# Designing a minibinder for a tetratricopeptide repeat protein

The target was a tetratricopeptide repeat protein from Streptomyces seoulensis.

Target sequence: MAARSHPCIYRVSSSLTDAGLYQQAIEYDERTARHSNDIHGPDHPDTLSARNNLAVSYRGAGRVQGALDLRERVLADCERILGDDHPDTLSARSNFANSYRDAGRVQDALNLGERALADCERILGNDHPATLIARSNLARARDAAAAVQQLDTATPATVADLQPPSDASE

Starting binder sequence: MLPPLDASAYRMSPSLLAGFLDFLVDFGVDVGEDRSHPHPRRYRFSVRRAPDRRRRAVERLLRAARREYRRRRARRAA

In silico complex, binder last:
Amino acid sequence: MAARSHPCIYRVSSSLTDAGLYQQAIEYDERTARHSNDIHGPDHPDTLSARNNLAVSYRGAGRVQGALDLRERVLADCERILGDDHPDTLSARSNFANSYRDAGRVQDALNLGERALADCERILGNDHPATLIARSNLARARDAAAAVQQLDTATPATVADLQPPSDASE
Amino acid sequence: MLPPLDASAYRMSPSLLAGFLDFLVDFGVDVGEDRSHPHPRRYRFSVRRAPDRRRRAVERLLRAARREYRRRRARRAA
Repeated sequence: MAARSHPCIYRVSSSLTDAGLYQQAIEYDERTARHSNDIHGPDHPDTLSARNNLAVSYRGAGRVQGALDLRERVLADCERILGDDHPDTLSARSNFANSYRDAGRVQDALNLGERALADCERILGNDHPATLIARSNLARARDAAAAVQQLDTATPATVADLQPPSDASE
Repeated sequence: MLPPLDASAYRMSPSLLAGFLDFLVDFGVDVGEDRSHPHPRRYRFSVRRAPDRRRRAVERLLRAARREYRRRRARRAA
């Protein structure tokens, strides 16, 4: 089937042509995920692969909530099927944390990202590709949190700027 | 112009690949897919303009992914 040759699935958004390519990838990945789920069930590797691809395509198209919802489901399935310590579960956790950041849910991204990185370091080691990705995702979540704190405290930019972020609460 | 990065020599699990693609986007890497090749597993990542830091980060990640792939093959063969 054309679904298994998936050049659309591995596209990277910054170099792809117009938005039509993302829409085609989304439609293809949705059909593939539905088909695999109907035939093989939600736990089959093909179903998981199609969901991961769809989340990437949603992100590339700017459909942040769609990517977030899918990554939440992918993580839940990985935890149930593979267990908390499986490398795919650790990767899915980091991906989900990254989608929180994209959605502007910065504290959620920090909370989940810190857990994801700690687990990756403990289980997979510092040089594993999942650990490198998790570290990058957490760093970006921290940058996003710092930017939000600067915006929240910018108007009263006095002694309060030297205080911890909790000073921005009111 | 920076040379293409080729990820076709190693396979990533679906979740790892999704994270890797997100990583490329987050680093603002202008990445081109090689559409002249019909082979579905060939990926070509052309970094058109990037600071050396971004390029080195991508190269480090690809090297780590290649090493993990080799480890997984060795475990399966044993």

All structures and binding effects here came from computation, so they are informed predictions rather than measurements.

## The first helix and its neighbours

The first mutant, S13A with D22N, was predicted to bind far more loosely than the starting design. The binder's Ser13, just before its first helix, had hydrogen-bonded to target Asp88, while Asp22, within that helix, had formed salt bridges with target Arg59 and Arg71. Alanine removed the hydroxyl and asparagine the charge. No reliable binding arrangement emerged, so the start remained the working design.

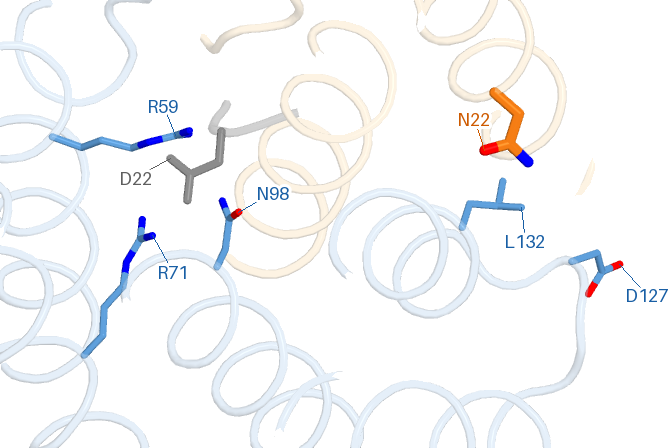
D22N on the earlier pose near target Arg59 and Arg71, with the old side chain gray, the new one orange and target residues blue. These views use one predicted model apiece and draw its polar contacts as dashes; the discussion ignores those that don't recur across predictions.

P14V with R35P was a large predicted loss for binding. Binder Pro14 had rested against target Ser49, and loop residue Arg35 had sat near the like-charged target Arg11. Removing that repulsion might have seemed useful, but the complex could not be modelled with confidence. Proline suits the start of a helix better than valine, which may have mattered.

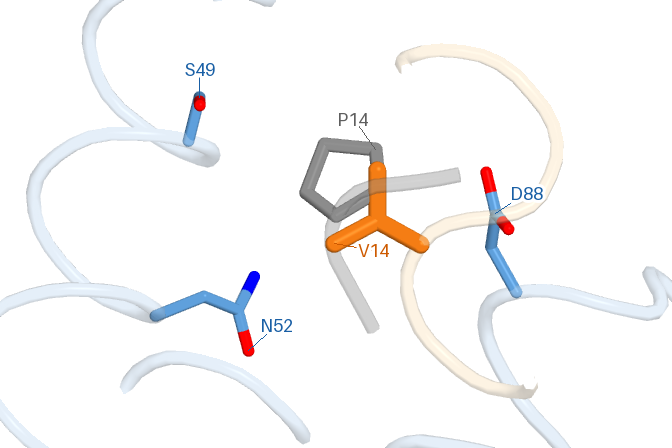
P14V on the earlier pose, with target Ser49, Asn52 and Asp88.

With P14E and L21F engineered in, the target was expected to find the binder a far looser partner. Pro14 was again replaced, and Leu21 of the first helix, which had made a hydrophobic contact with target Val56, became a bulkier aromatic. The mutant's placement was uncertain, and either substitution could have been responsible.

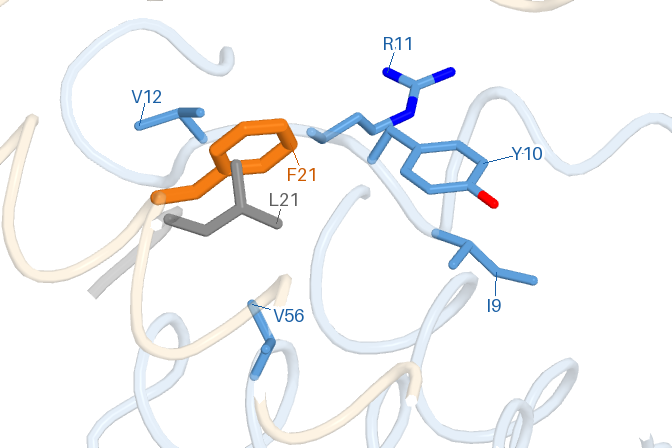
L21F on the earlier pose, with target Val56 and Ile9 through Val12.

The D22A and R67E changes hurt predicted binding severely, leaving no dependable model of the complex. Arg67, in the binder's second helix, had only grazed target Asp127, though glutamate there could repel it. Losing the salt bridges of Asp22 seemed the likelier cause.

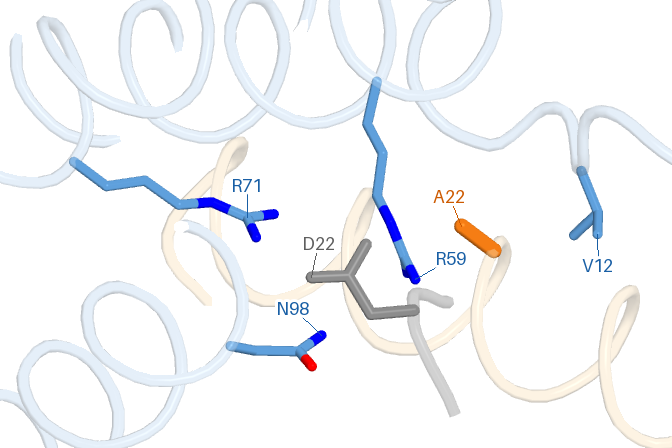
D22A on the earlier pose, with target Arg59, Arg71 and Asn98.

As for D22E with L61I, it bound far worse in the prediction, again without a trustworthy pose. Glutamate kept the charge but lengthened the side chain, suggesting that reach also mattered between the target's arginines. However, isoleucine simultaneously reshaped the second helix's contact with target Pro129, Leu132 and Ile133.

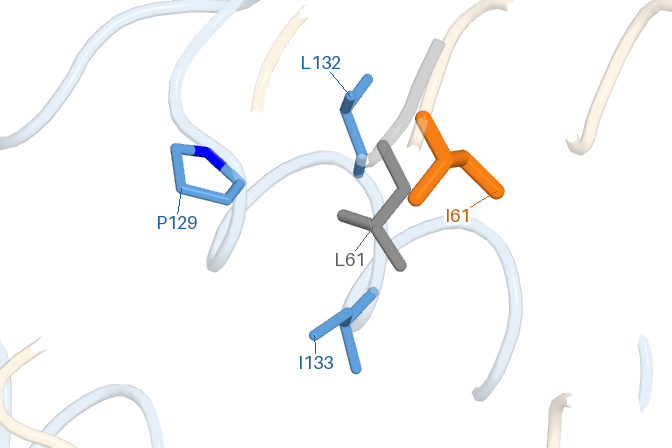
L61I on the earlier pose, with target Pro129, Leu132 and Ile133.

Under S13H and A64L, the modelled interaction was strongly disfavoured. Both enlarged a small binder residue at the interface: Ser13 beside target Asp88, and Ala64 of the second helix against target Pro129. Crowding was plausible, but the pose was too uncertain to show it.

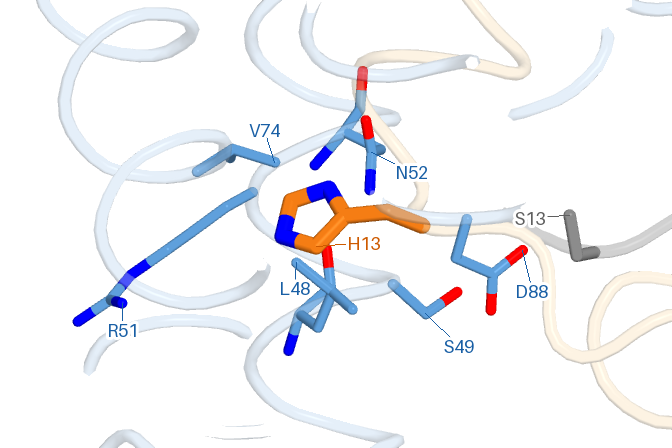
S13H on the earlier pose, with target Ser49, Asn52 and Asp88.

S15E with F23A was predicted to be far looser than the working design, with no convincing placement. In the first helix, Ser15 had nestled among target Asp88, Ser91 and Ala92, its backbone bonded to Asn95, and Phe23 had lain against Ser136. Glutamate probably brought unwelcome bulk and charge beside Asp88, while alanine removed the ring. None of these mutants was carried forward.

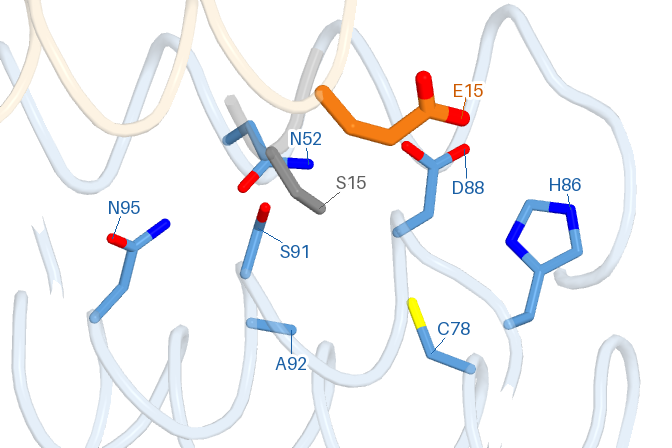
S15E on the earlier pose, with target Asp88, Ser91, Ala92 and Asn95.

## The strand and loop contacts

F27N with G32V was a predicted gain for binding. Binder Phe27, late in the first helix, had brushed target Ser136 and Arg140, whereas asparagine brushed only Arg140. In the binder's first strand, Gly32 had made no lasting contact, but valine met target Tyr10. The pose shifted, and binder Tyr43 left Tyr10. Valine favours strands and offers hydrophobic surface, which may explain the gain, although neither substitution was tested alone. Both entered the working design.

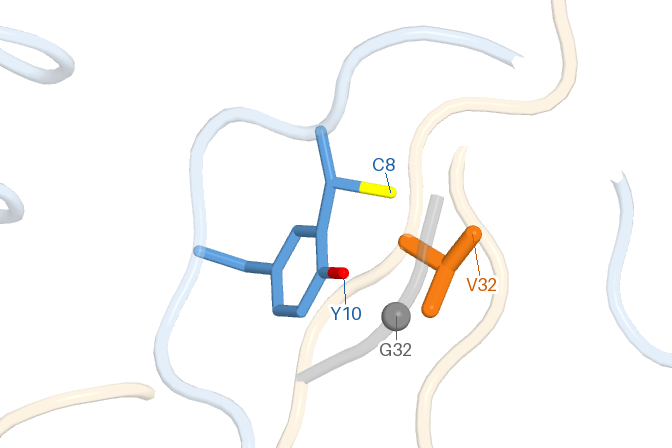
G32V near target Cys8 and Tyr10, with the old binder laid onto the new pose.

Given F23A and D34I, the binder was expected to be a looser partner. Ile34, replacing a strand aspartate with no steady contact, lay against target Tyr10 and formed a backbone hydrogen bond with it. But where Phe23 had covered target Ile133 and Ser136, alanine scarcely reached Ile133. The pose moved, and binder Leu61 lost target Pro129. These losses apparently outweighed the new contacts, including binder Phe20 against Ile133.

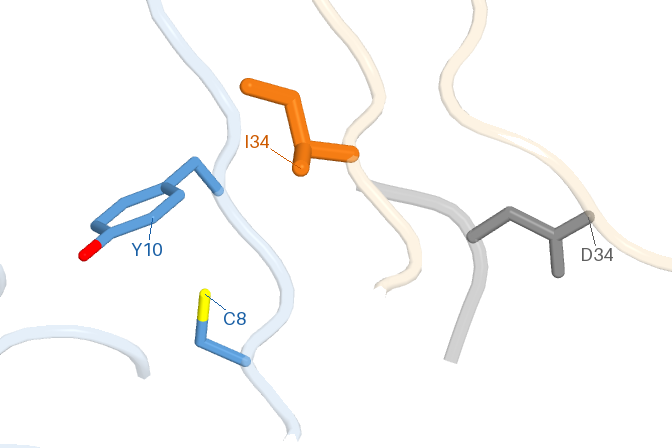
D34I near target Cys8 and Tyr10, with the old binder laid onto the new pose.

The L16P and R41H changes hurt predicted binding. Binder Leu16 had touched target Pro129 and Ala130 and hydrogen-bonded through its backbone to Asp88. Proline, lacking an amide hydrogen, merely leaned on Asp88 and Ser91, and neighbouring Ser15 also lost its bond to Asp88. Loop residue 41 gave up only a faint contact with target Asn53, so disruption at the start of the helix seemed the better explanation.

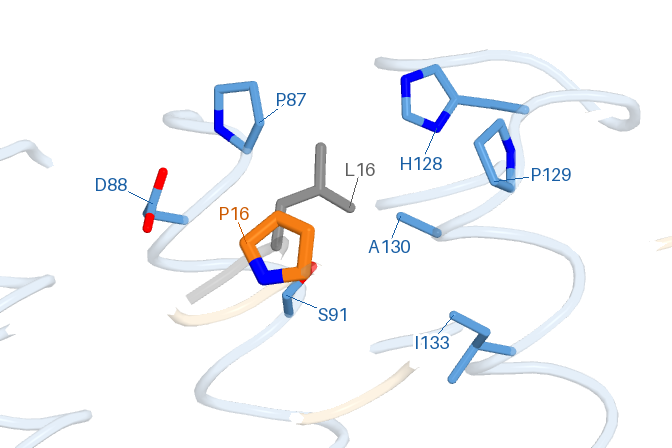
L16P with target Asp88, Ser91, Pro129 and Ala130.

## Where the binder's helices meet the repeats

The L2P and L61A mutant bound about as well as the working design in the prediction, and was not kept. Binder position 2 made no stable contact in either form. Leu61 had fitted against target Pro129, Leu132 and Ile133, while alanine only skimmed Pro129 and Leu132. New contacts, such as binder Phe20 with Ile133, may have compensated, so leucine appeared dispensable here.

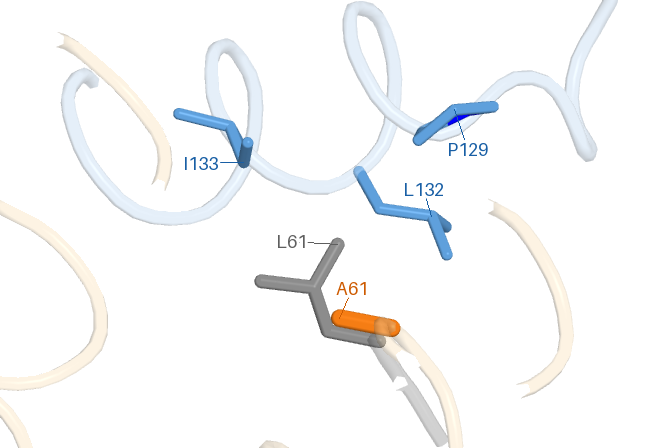
L61A with target Pro129, Leu132 and Ile133.

Under S13D and E68Q, the modelled interaction was essentially unaffected, and the working design stood. Gln68, in the second helix, kept glutamate's contacts with target His128 and Pro129, suggesting that charge mattered little there. Asp13 traded serine's hydrogen bond for a like charge beside target Asp88. A new salt bridge between binder Arg41 and target Asp29 may have offset this. The tolerance also cautioned against blaming position 13 for the earlier losses.

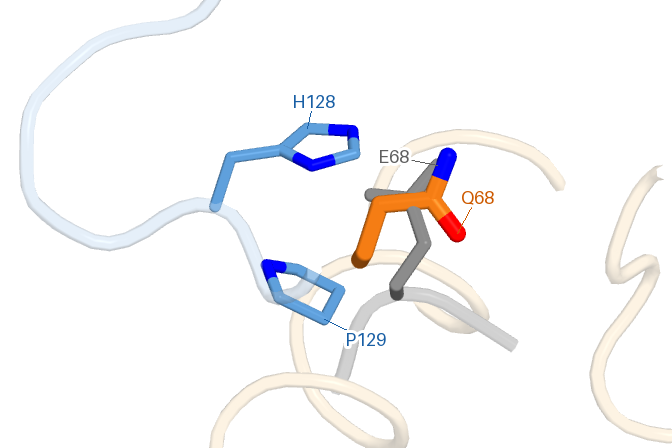
E68Q with target His128 and Pro129.

A18D with F23W was predicted to bind more loosely. In the first helix, Ala18 had touched target Asn52, and aspartate added contact with Val56, a salt bridge to Arg71 and a hydrogen bond to Asn95. Trp23 hydrogen-bonded to target Ser136 but lost phenylalanine's packing there and against Ile133. The extra polar bonds perhaps failed to repay that loss and the cost of stripping water from a carboxylate.

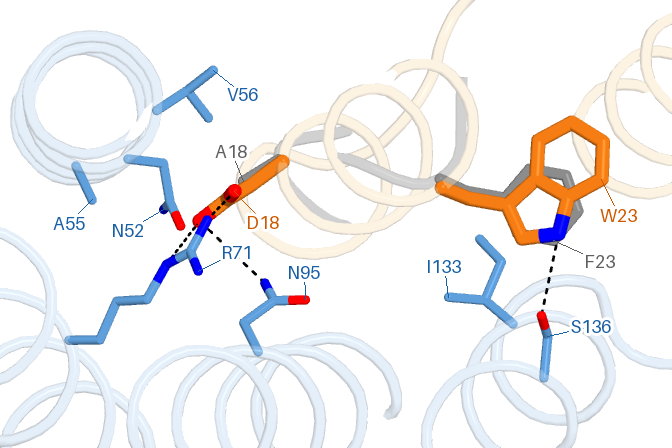
A18D and F23W with target Asn52, Arg71, Asn95, Ile133 and Ser136.

F23M with A64L was a large predicted loss. Binder Met23 retained target Ser136 but not Ile133. Leu64 met target Leu132 instead of Pro129, and binder Leu61 lost both Pro129 and Ile133. The larger residue at 64 may have wedged the second helix away, consistent with the earlier A64L mutant, although it was never tested alone.

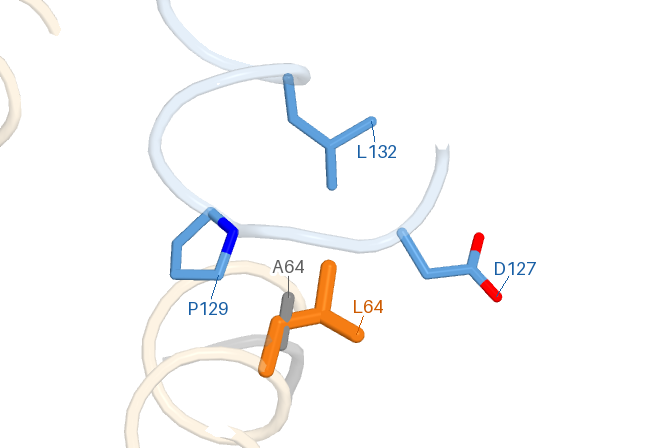
A64L with target Asp127, Pro129 and Leu132.

With A50L and A65L engineered in, the target was expected to find the binder a tighter partner. Loop position 50 had no steady target contact before or after. Ala65, in the second helix, had only just reached target Pro129, and leucine settled against its ring, plausibly filling a hydrophobic gap. Binder Asp22 also gained a hydrogen bond to target Asn98, though weaker mutants had shown that too. Both substitutions were kept, their separate effects unknown.

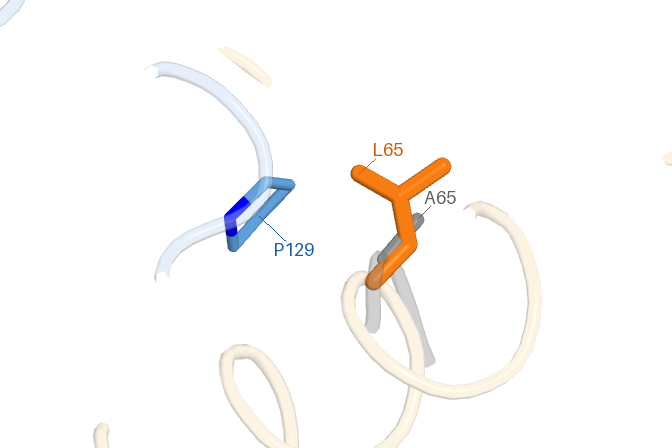
A65L with target Pro129.

## What the target favoured

The best design carried F27N, G32V, A50L and A65L. It was predicted to bind far better than the start, with a confidently modelled interface.

Its sequence: MLPPLDASAYRMSPSLLAGFLDFLVDNGVDVVEDRSHPHPRRYRFSVRRLPDRRRRAVERLLRALRREYRRRRARRAA

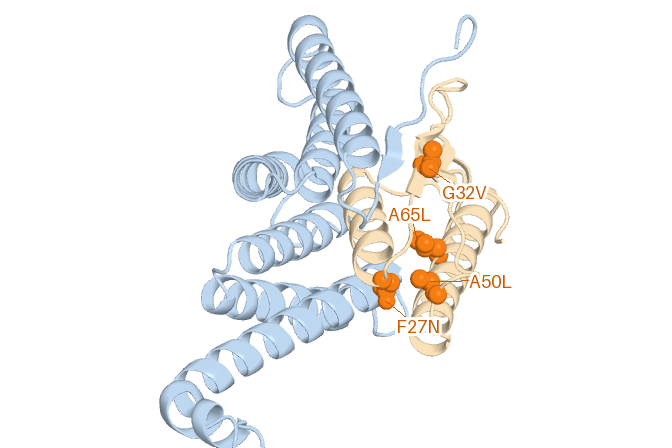
The final complex, with the target pale blue, the binder pale orange and side chains that differ from the start as orange spheres.

Because every mutant paired substitutions, lessons about single positions remained inferences. The predictions favoured acidic residues facing the target's arginines: binder Asp22 bridged Arg59 and Arg71, and Asp26, never varied, bridged Arg59 and Arg101. They also favoured a compact start to the first helix, with binder Pro14 against target Ser49, Ser15 bonded to Asn52, Asp88 and Asn95, and Leu16 against Ala130.

Elsewhere the predictions favoured well-fitted hydrophobic side chains. These included binder Leu21 against target Val56, Phe23 by Ser136, and Val32, which ended up against Ile9 on the target's strand. Around target Pro129, the preferred pairing was a small Ala64 and a larger Leu65, with more latitude at binder positions 61 and 68.

The predictions argued against replacing binder Pro14, Asp22 or Phe23, even conservatively in the case of Asp22, and against glutamate at 15, proline at 16 or leucine at 64.